# Mutating a nanobody against Signal-transducing adaptor protein 1

The target was Signal-transducing adaptor protein 1, isoform 2: MMAKKPPKPAPRRIFQERLKITALPLYFEGFLLVKRSDHQEYKHYWTELRGTTLFFYTDKKSTIYVGKLDIIDLVCLTGQHSTEKNCAKFTLVLPKEEVHVKTENTESGEEWRGFILTVTEVIRFPL

The starting nanobody, numbered sequentially along its chain, was: DVQLVESGGGLVQPGGSLRLSCAASESISGINFLAWYRQGPGEQRELVAVITSGGITIYADSVKGRFTISRDNAKNMVYLLMSNLRPEDTAVYYCNRLRGEPWGQGTQVTVSS

Predicted starting complex, target first:
Amino acid sequence: MMAKKPPKPAPRRIFQERLKITALPLYFEGFLLVKRSDHQEYKHYWTELRGTTLFFYTDKKSTIYVGKLDIIDLVCLTGQHSTEKNCAKFTLVLPKEEVHVKTENTESGEEWRGFILTVTEVIRFPL
Amino acid sequence: DVQLVESGGGLVQPGGSLRLSCAASESISGINFLAWYRQGPGEQRELVAVITSGGITIYADSVKGRFTISRDNAKNMVYLLMSNLRPEDTAVYYCNRLRGEPWGQGTQVTVSS
Repeated sequence: MMAKKPPKPAPRRIFQERLKITALPLYFEGFLLVKRSDHQEYKHYWTELRGTTLFFYTDKKSTIYVGKLDIIDLVCLTGQHSTEKNCAKFTLVLPKEEVHVKTENTESGEEWRGFILTVTEVIRFPL
Repeated sequence: DVQLVESGGGLVQPGGSLRLSCAASESISGINFLAWYRQGPGEQRELVAVITSGGITIYADSVKGRFTISRDNAKNMVYLLMSNLRPEDTAVYYCNRLRGEPWGQGTQVTVSS
């Protein structure tokens, strides 16, 4: 019997998944500090907003995400007027999770907030 | 803050075209996300189209392929070119920054056969 430790994607499956992801429109990308509901502290990710999904990578060159967050059901985005001296800080409020975000700087913070709001307010699945 | 004044609305037949204009009171080059919204009778205001300072455009599914948002930073203008208009496009159209306030008076678009 070839029962193994928790499955990891085969190279072909990883390639197929990457093709599906890259077919999505890429709206914005950059480094974020992200604190999800199961995190004890902020984690540093290269992050892509594609379609209505944030994909988190360990670094800019990675092609395999280590986490993702679908934001189609975003309830609100708080803290858009609350900035630290050198970054923007906001919270994505989802039905079952609050995700805290710090951006690289205030300029990218405006871009992140703008694209997140745009995709959740304009792009919807058909009713 | 910046004031945005909508114009160019009117009465048009289904299948027709209309170009809305939005004149800004000051430079829009520093405003990354500019948008058109609309509000039909008894409805909530909805986001229709967004354009970024980098020229990226995003549209609501209901208007995709028919509407084109553009901006002219030199003239401080934002435009919405509407084509193949349908009765359900009837609304007051507003221009603003994304999630901006206050709202202008808007410009009425009526599509009627």

All structures and binding effects here are computed estimates that only experiments could confirm.

1. Mutating I to D at position 58, in CDR2, gave a predicted worse binder. The isoleucine had rested against target Y27, F115, T118 and V122, and with aspartate the nanobody could not be placed reliably. A carboxylate is costly to strip of water, and this largely nonpolar patch probably offered little in return. The starting design was kept.

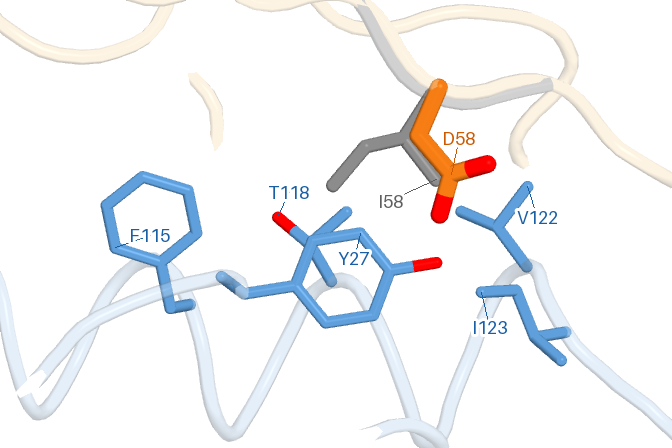
I to D at position 58, overlaid on the earlier pose, with the old side chain gray, the new one orange and target Y27, F115, T118 and V122 blue. Only one of the repeated predictions is pictured each time, with dashes for its possible hydrogen bonds; only those that persist from model to model count as bonds in the text.

2. For T to I at position 57 and Y to F at position 59 in CDR2, with E to F at position 101 in CDR3, the computed call was better. Binder Y59 had only grazed target V122, and none of the new side chains made a lasting contact, so the contacts did not explain the gain. All three mutations were carried forward.

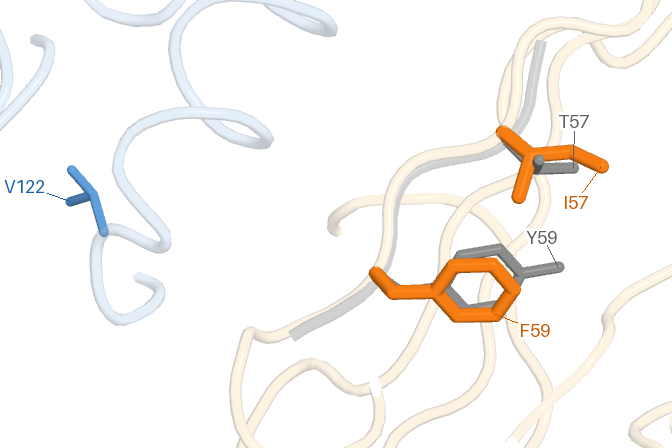
Y to F at position 59 and T to I at position 57, with target V122.

3. The variant with V to I at position 50, L to F at position 98 and R to K at position 99 was predicted to bind far worse and was dropped. Binder V50 in CDR2 had touched target T118, while in CDR3, L98 lay on target G114 and R99 on target L117. No dependable pose emerged. Extra bulk at 50 or 98 may have crowded the target helix, but the effects could not be separated.

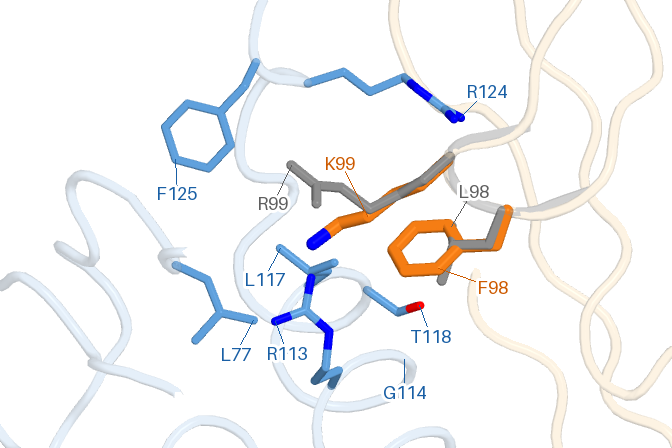
R to K at position 99 and L to F at position 98, overlaid on the earlier pose, with target R113, G114 and L117.

4. Carrying T to H at position 52, in CDR2, the nanobody far outperformed the best design so far in modelled binding. Threonine had touched only target F115. Histidine kept that contact, leaned on target E111 and formed a hydrogen bond to it, so its ring apparently suited a spot between an aromatic and an acidic residue. Binder N32 also gained contact with target E110, and binder I56 with target Y27. The mutation was kept.

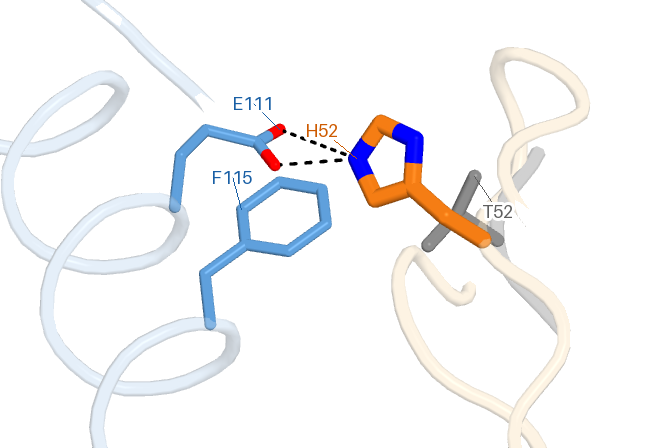
T to H at position 52, with target E111 and F115.

5. N to L at position 32, in CDR1, together with I to Y at position 58, gave a predicted better binder, and both were retained. Leucine gave up a hydrogen bond to target E111 but lay against both E110 and E111. Tyrosine kept target Y27 and T118, lost F115, and reached V119 and E121, forming a hydrogen bond to the latter. A ring with a polar tip plausibly suited this hydrophobic patch and its acidic edge, although neither mutation was tested alone.

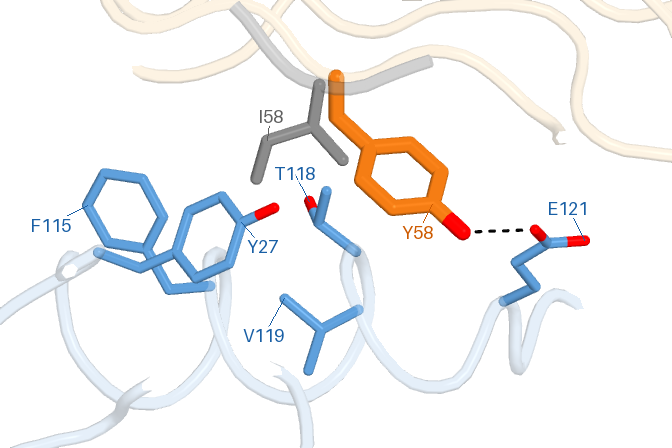
I to Y at position 58, with target Y27, F115, T118, V119 and E121.

6. For F to L at position 33, V to S at position 50 and R to K at position 99, the computed verdict was far worse. Binder F33, in CDR1, had covered target E111, G114 and F115. The variant found no convincing placement and was set aside. Losing that flat ring, or the valine's nonpolar contact with target T118, could have been responsible, as could the shorter side chain at 99.

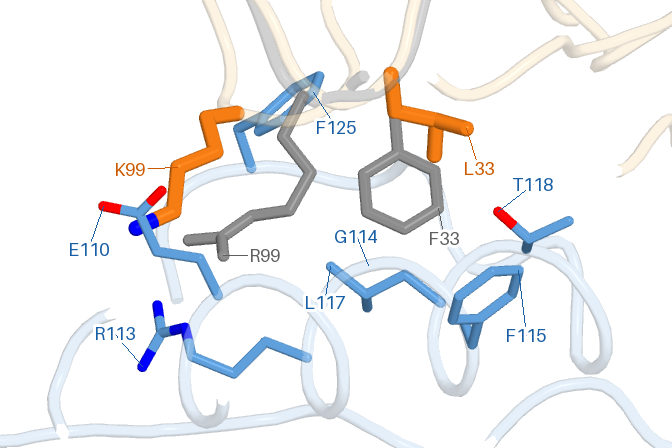
R to K at position 99 and F to L at position 33, overlaid on the earlier pose, with target R113, G114, F115 and L117.

7. The variant with F to Y at position 33 and R to Y at position 99 bound far worse in the prediction and was discarded. Binder R99 had stretched along target L117 and L127, and the new pose was too uncertain to read. An added hydroxyl at 33 may have lacked room against the helix, but the rigid ring at 99 was an equally possible cause.

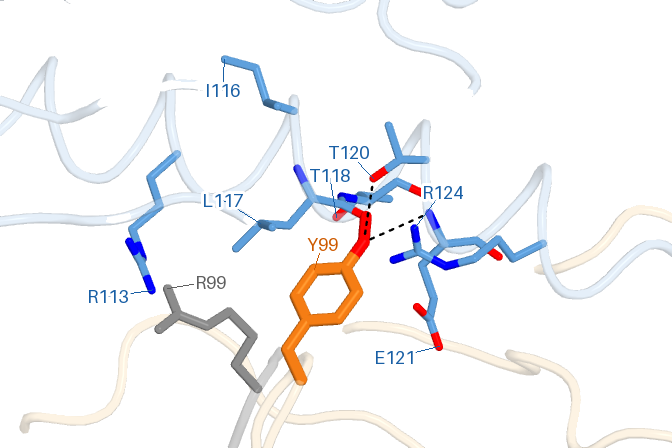
R to Y at position 99, with target R113, L117, E121 and R124.

8. With L to F at position 32, I to M at position 56 and L to W at position 98, the nanobody fell far short of the best design so far in predicted binding. The original residues had met target E110 and E111, Y27 and F115, and G114, respectively. No reliable pose remained, perhaps because the larger rings prevented a close approach to the helix. None of the mutations was kept.

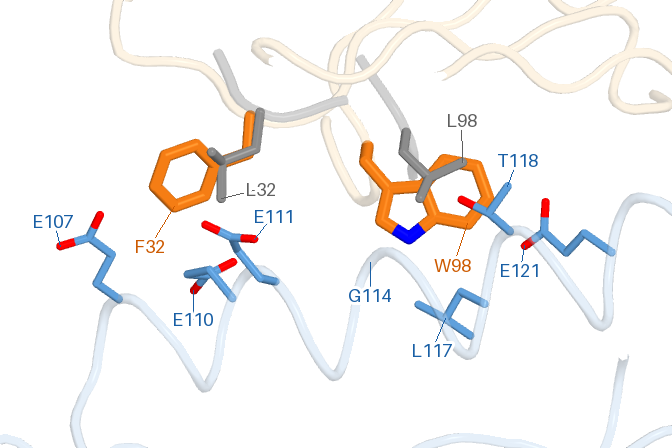
L to W at position 98 and L to F at position 32, with target E110, E111, G114 and L117.

9. L to T at position 32, F to S at position 33 and R to I at position 99 made a far worse binder by prediction, and were dropped. The complex was poorly defined. Small polar residues in CDR1 would probably have left much of the target surface around E111, G114 and F115 uncovered, though the isoleucine's share was unknown.

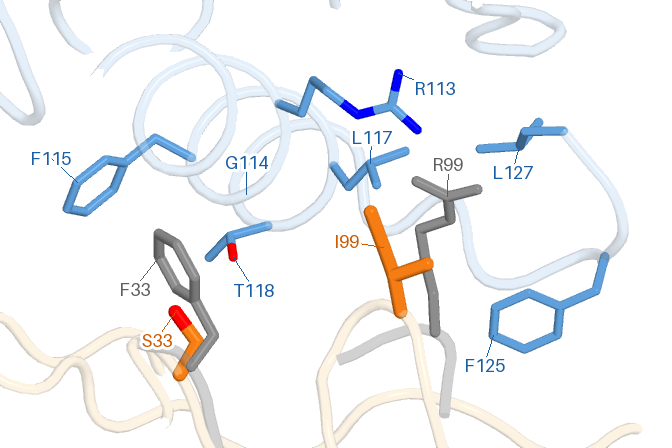
R to I at position 99 and F to S at position 33, overlaid on the earlier pose, with target G114, F115, L117 and L127.

10. For F to V at position 33 alone, the computed call was far worse, with no trustworthy pose. This isolated the phenylalanine's importance and suggested that hydrophobicity was not enough. Target G114, lacking a side chain, leaves a flat spot on the helix that a ring can cover while also reaching E111 and F115. A short, branched valine probably could not span it, and binder F33 stayed.

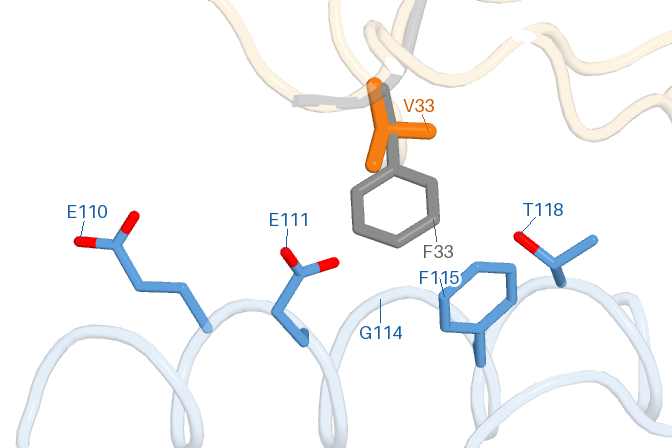
F to V at position 33, overlaid on the earlier pose, with target E111, G114 and F115.

11. The variant with V to A at position 50 and R to K at position 99 was modelled as binding far worse. It had no clear placement and was not kept. Alanine may have left a gap beside target T118, while lysine retained a positive charge where target R113 had been close. Every variant with this lysine had fared badly, but always alongside a mutation at 50, so the cause stayed ambiguous.

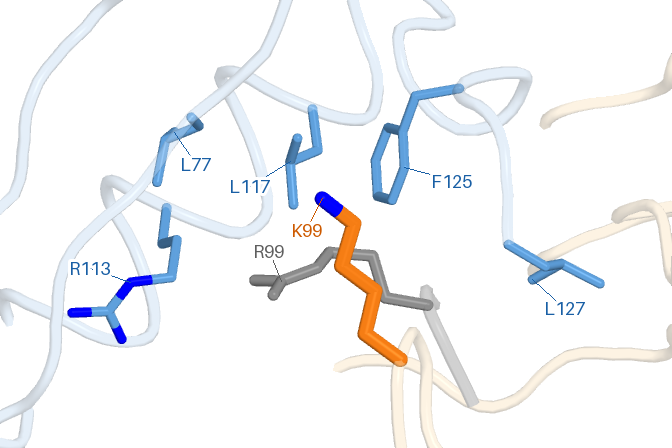
R to K at position 99, with target R113, L117 and L127.

12. Carrying I to R at position 56, in CDR2, the nanobody lagged far behind the best design so far in computed binding. Arginine still touched target F115 but traded packing against Y27 for a hydrogen bond to its backbone. The pose shifted: binder Y37 lost target I123, binder V50 lost target T118, and binder Y58 exchanged target V119 for F115. The new bond apparently did not repay the disturbed packing, so isoleucine remained.

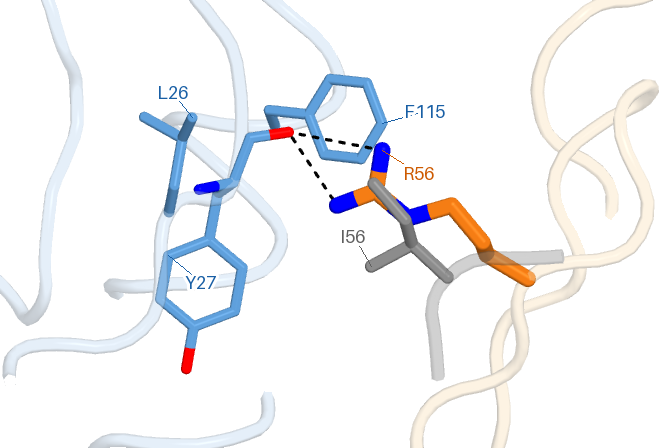
I to R at position 56, with target L26, Y27 and F115.

13. F to W at position 33 with Y to S at position 58 gave a predicted far worse binder, which was set aside. Its position on the target was uncertain. Serine was presumably too short to bridge target Y27 and E121 as tyrosine had, and tryptophan may have been too large over target G114. Either could have sufficed.

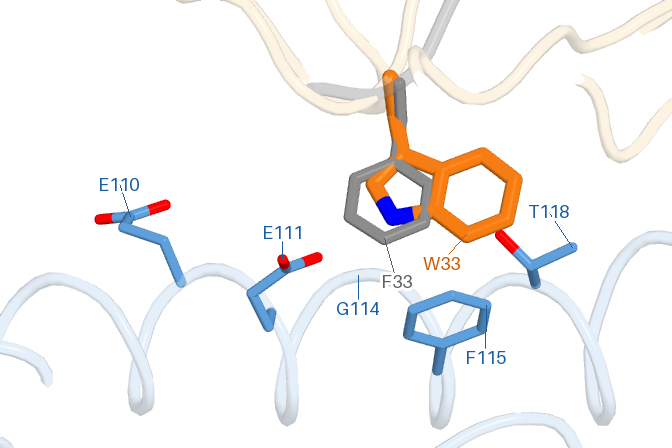
F to W at position 33, with target E111, G114 and F115.

14. For V to I at position 50 and L to V at position 98, the computed verdict was far worse, and neither was kept. Both swaps preserved hydrophobic character, yet no credible pose survived. Adding a carbon against target T118 and removing one over target G114 may have spoiled a close fit, suggesting that shape mattered at one or both sites.

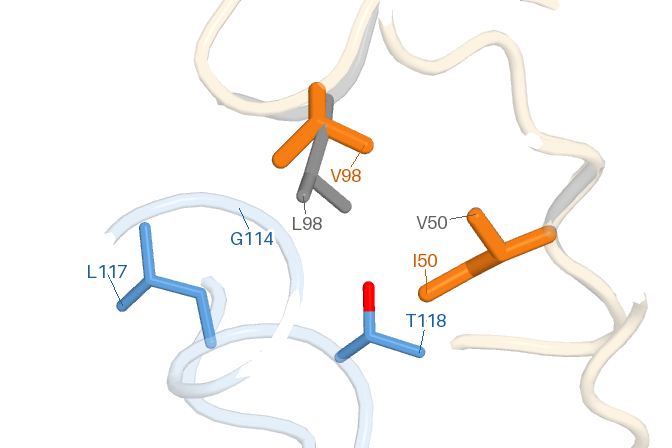
L to V at position 98 and V to I at position 50, overlaid on the earlier pose, with target G114, L117 and T118.

15. The variant with R to G at position 99 and G to A at position 100, both in CDR3, was predicted to bind better and became the best design so far. Binder R99 had formed a salt bridge with target E121 in the starting design, but by now sat near the like-charged target R113. Glycine gave up contact with target L117 and L127 and merely brushed I123 and R124, while alanine grazed R124. Relief of repulsion or a changed loop shape might have explained the gain, but the mutations were not separated.

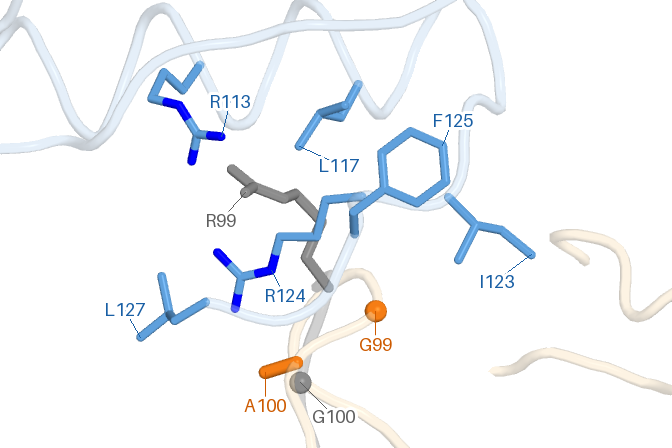
R to G at position 99 and G to A at position 100, with target R113, L117, I123 and R124.

16. With F to R at position 33, Y to N at position 58 and A to Y at position 100, the nanobody did far worse than the best design so far in modelled binding and was dropped. It could not be positioned with confidence. The rings facing target F115 and Y27 had given way to charged or polar groups, probably removing central packing, and any effect of binder Y100 was masked.

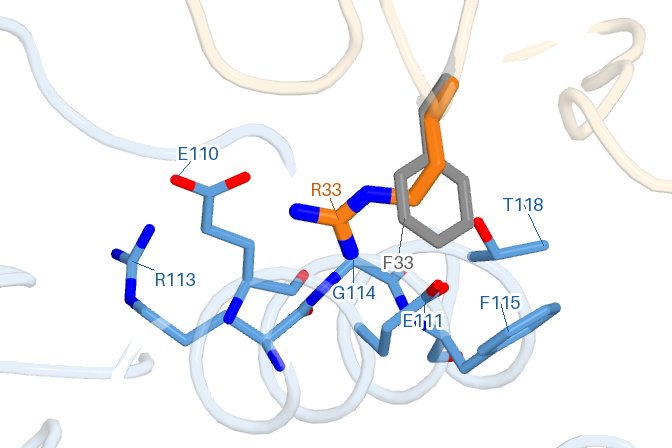
F to R at position 33, overlaid on the earlier pose, with target E111, R113, G114 and F115.

17. I to D at position 56 with Y to K at position 58 produced a far worse binder by prediction, and was discarded. Both original residues had leaned on target Y27, and the variant had no settled pose. Lysine could in principle pair with target E121, but putting two charges on this hydrophobic patch likely cost more, consistent with trials 1 and 12.

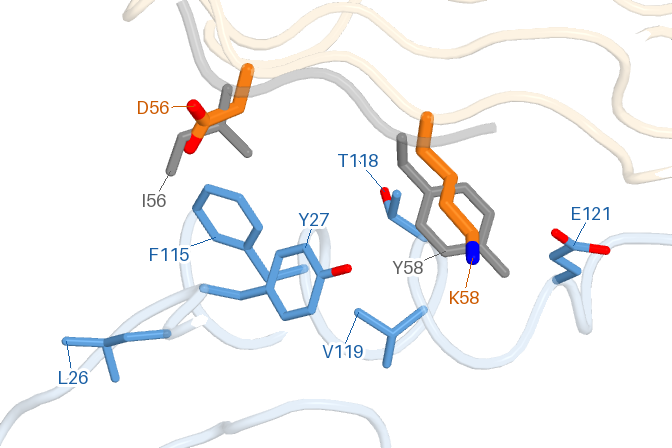
Y to K at position 58 and I to D at position 56, with target Y27, F115 and E121.

The best design overall came from trial 15: DVQLVESGGGLVQPGGSLRLSCAASESISGILFLAWYRQGPGEQRELVAVIHSGGIIYFADSVKGRFTISRDNAKNMVYLLMSNLRPEDTAVYYCNRLGAFPWGQGTQVTVSS

It combined the mutations of trials 2, 4, 5 and 15, had a confidently modelled interface, and was predicted to bind far better than the starting nanobody.

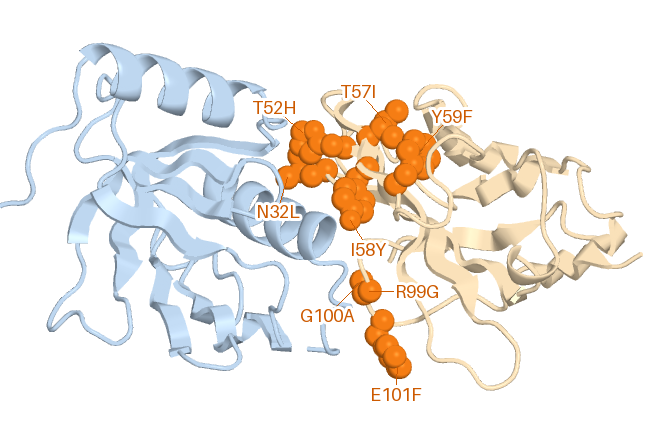
The final complex, with the target pale blue, the binder pale orange and side chains that differ from the start as orange spheres.

The predictions favored close, mostly nonpolar packing along the target helix from E110 to V119 and on neighboring Y27. Binder F33 supplied a flat ring over target G114 and F115, and binder H52 combined packing on F115 with a hydrogen bond to target E111. Hydrophobic I56 and aromatic Y58 on the binder covered target Y27, with the tyrosine also bonding to target E121. Aliphatic L32, V50 and L98 completed the binder's fit to the helix, though they were only varied in combinations. In the framework, L47 met target T118 and E121, while Y37 and R45 met target I123.

The predictions also favored small, uncharged residues at binder positions 99 and 100, taken as a pair. They argued against charge at 56 or 58, against losing the ring at 33 and, less certainly, against resizing 50 or 98. New hydrogen bonds accompanied predicted gains when the surrounding packing was largely preserved.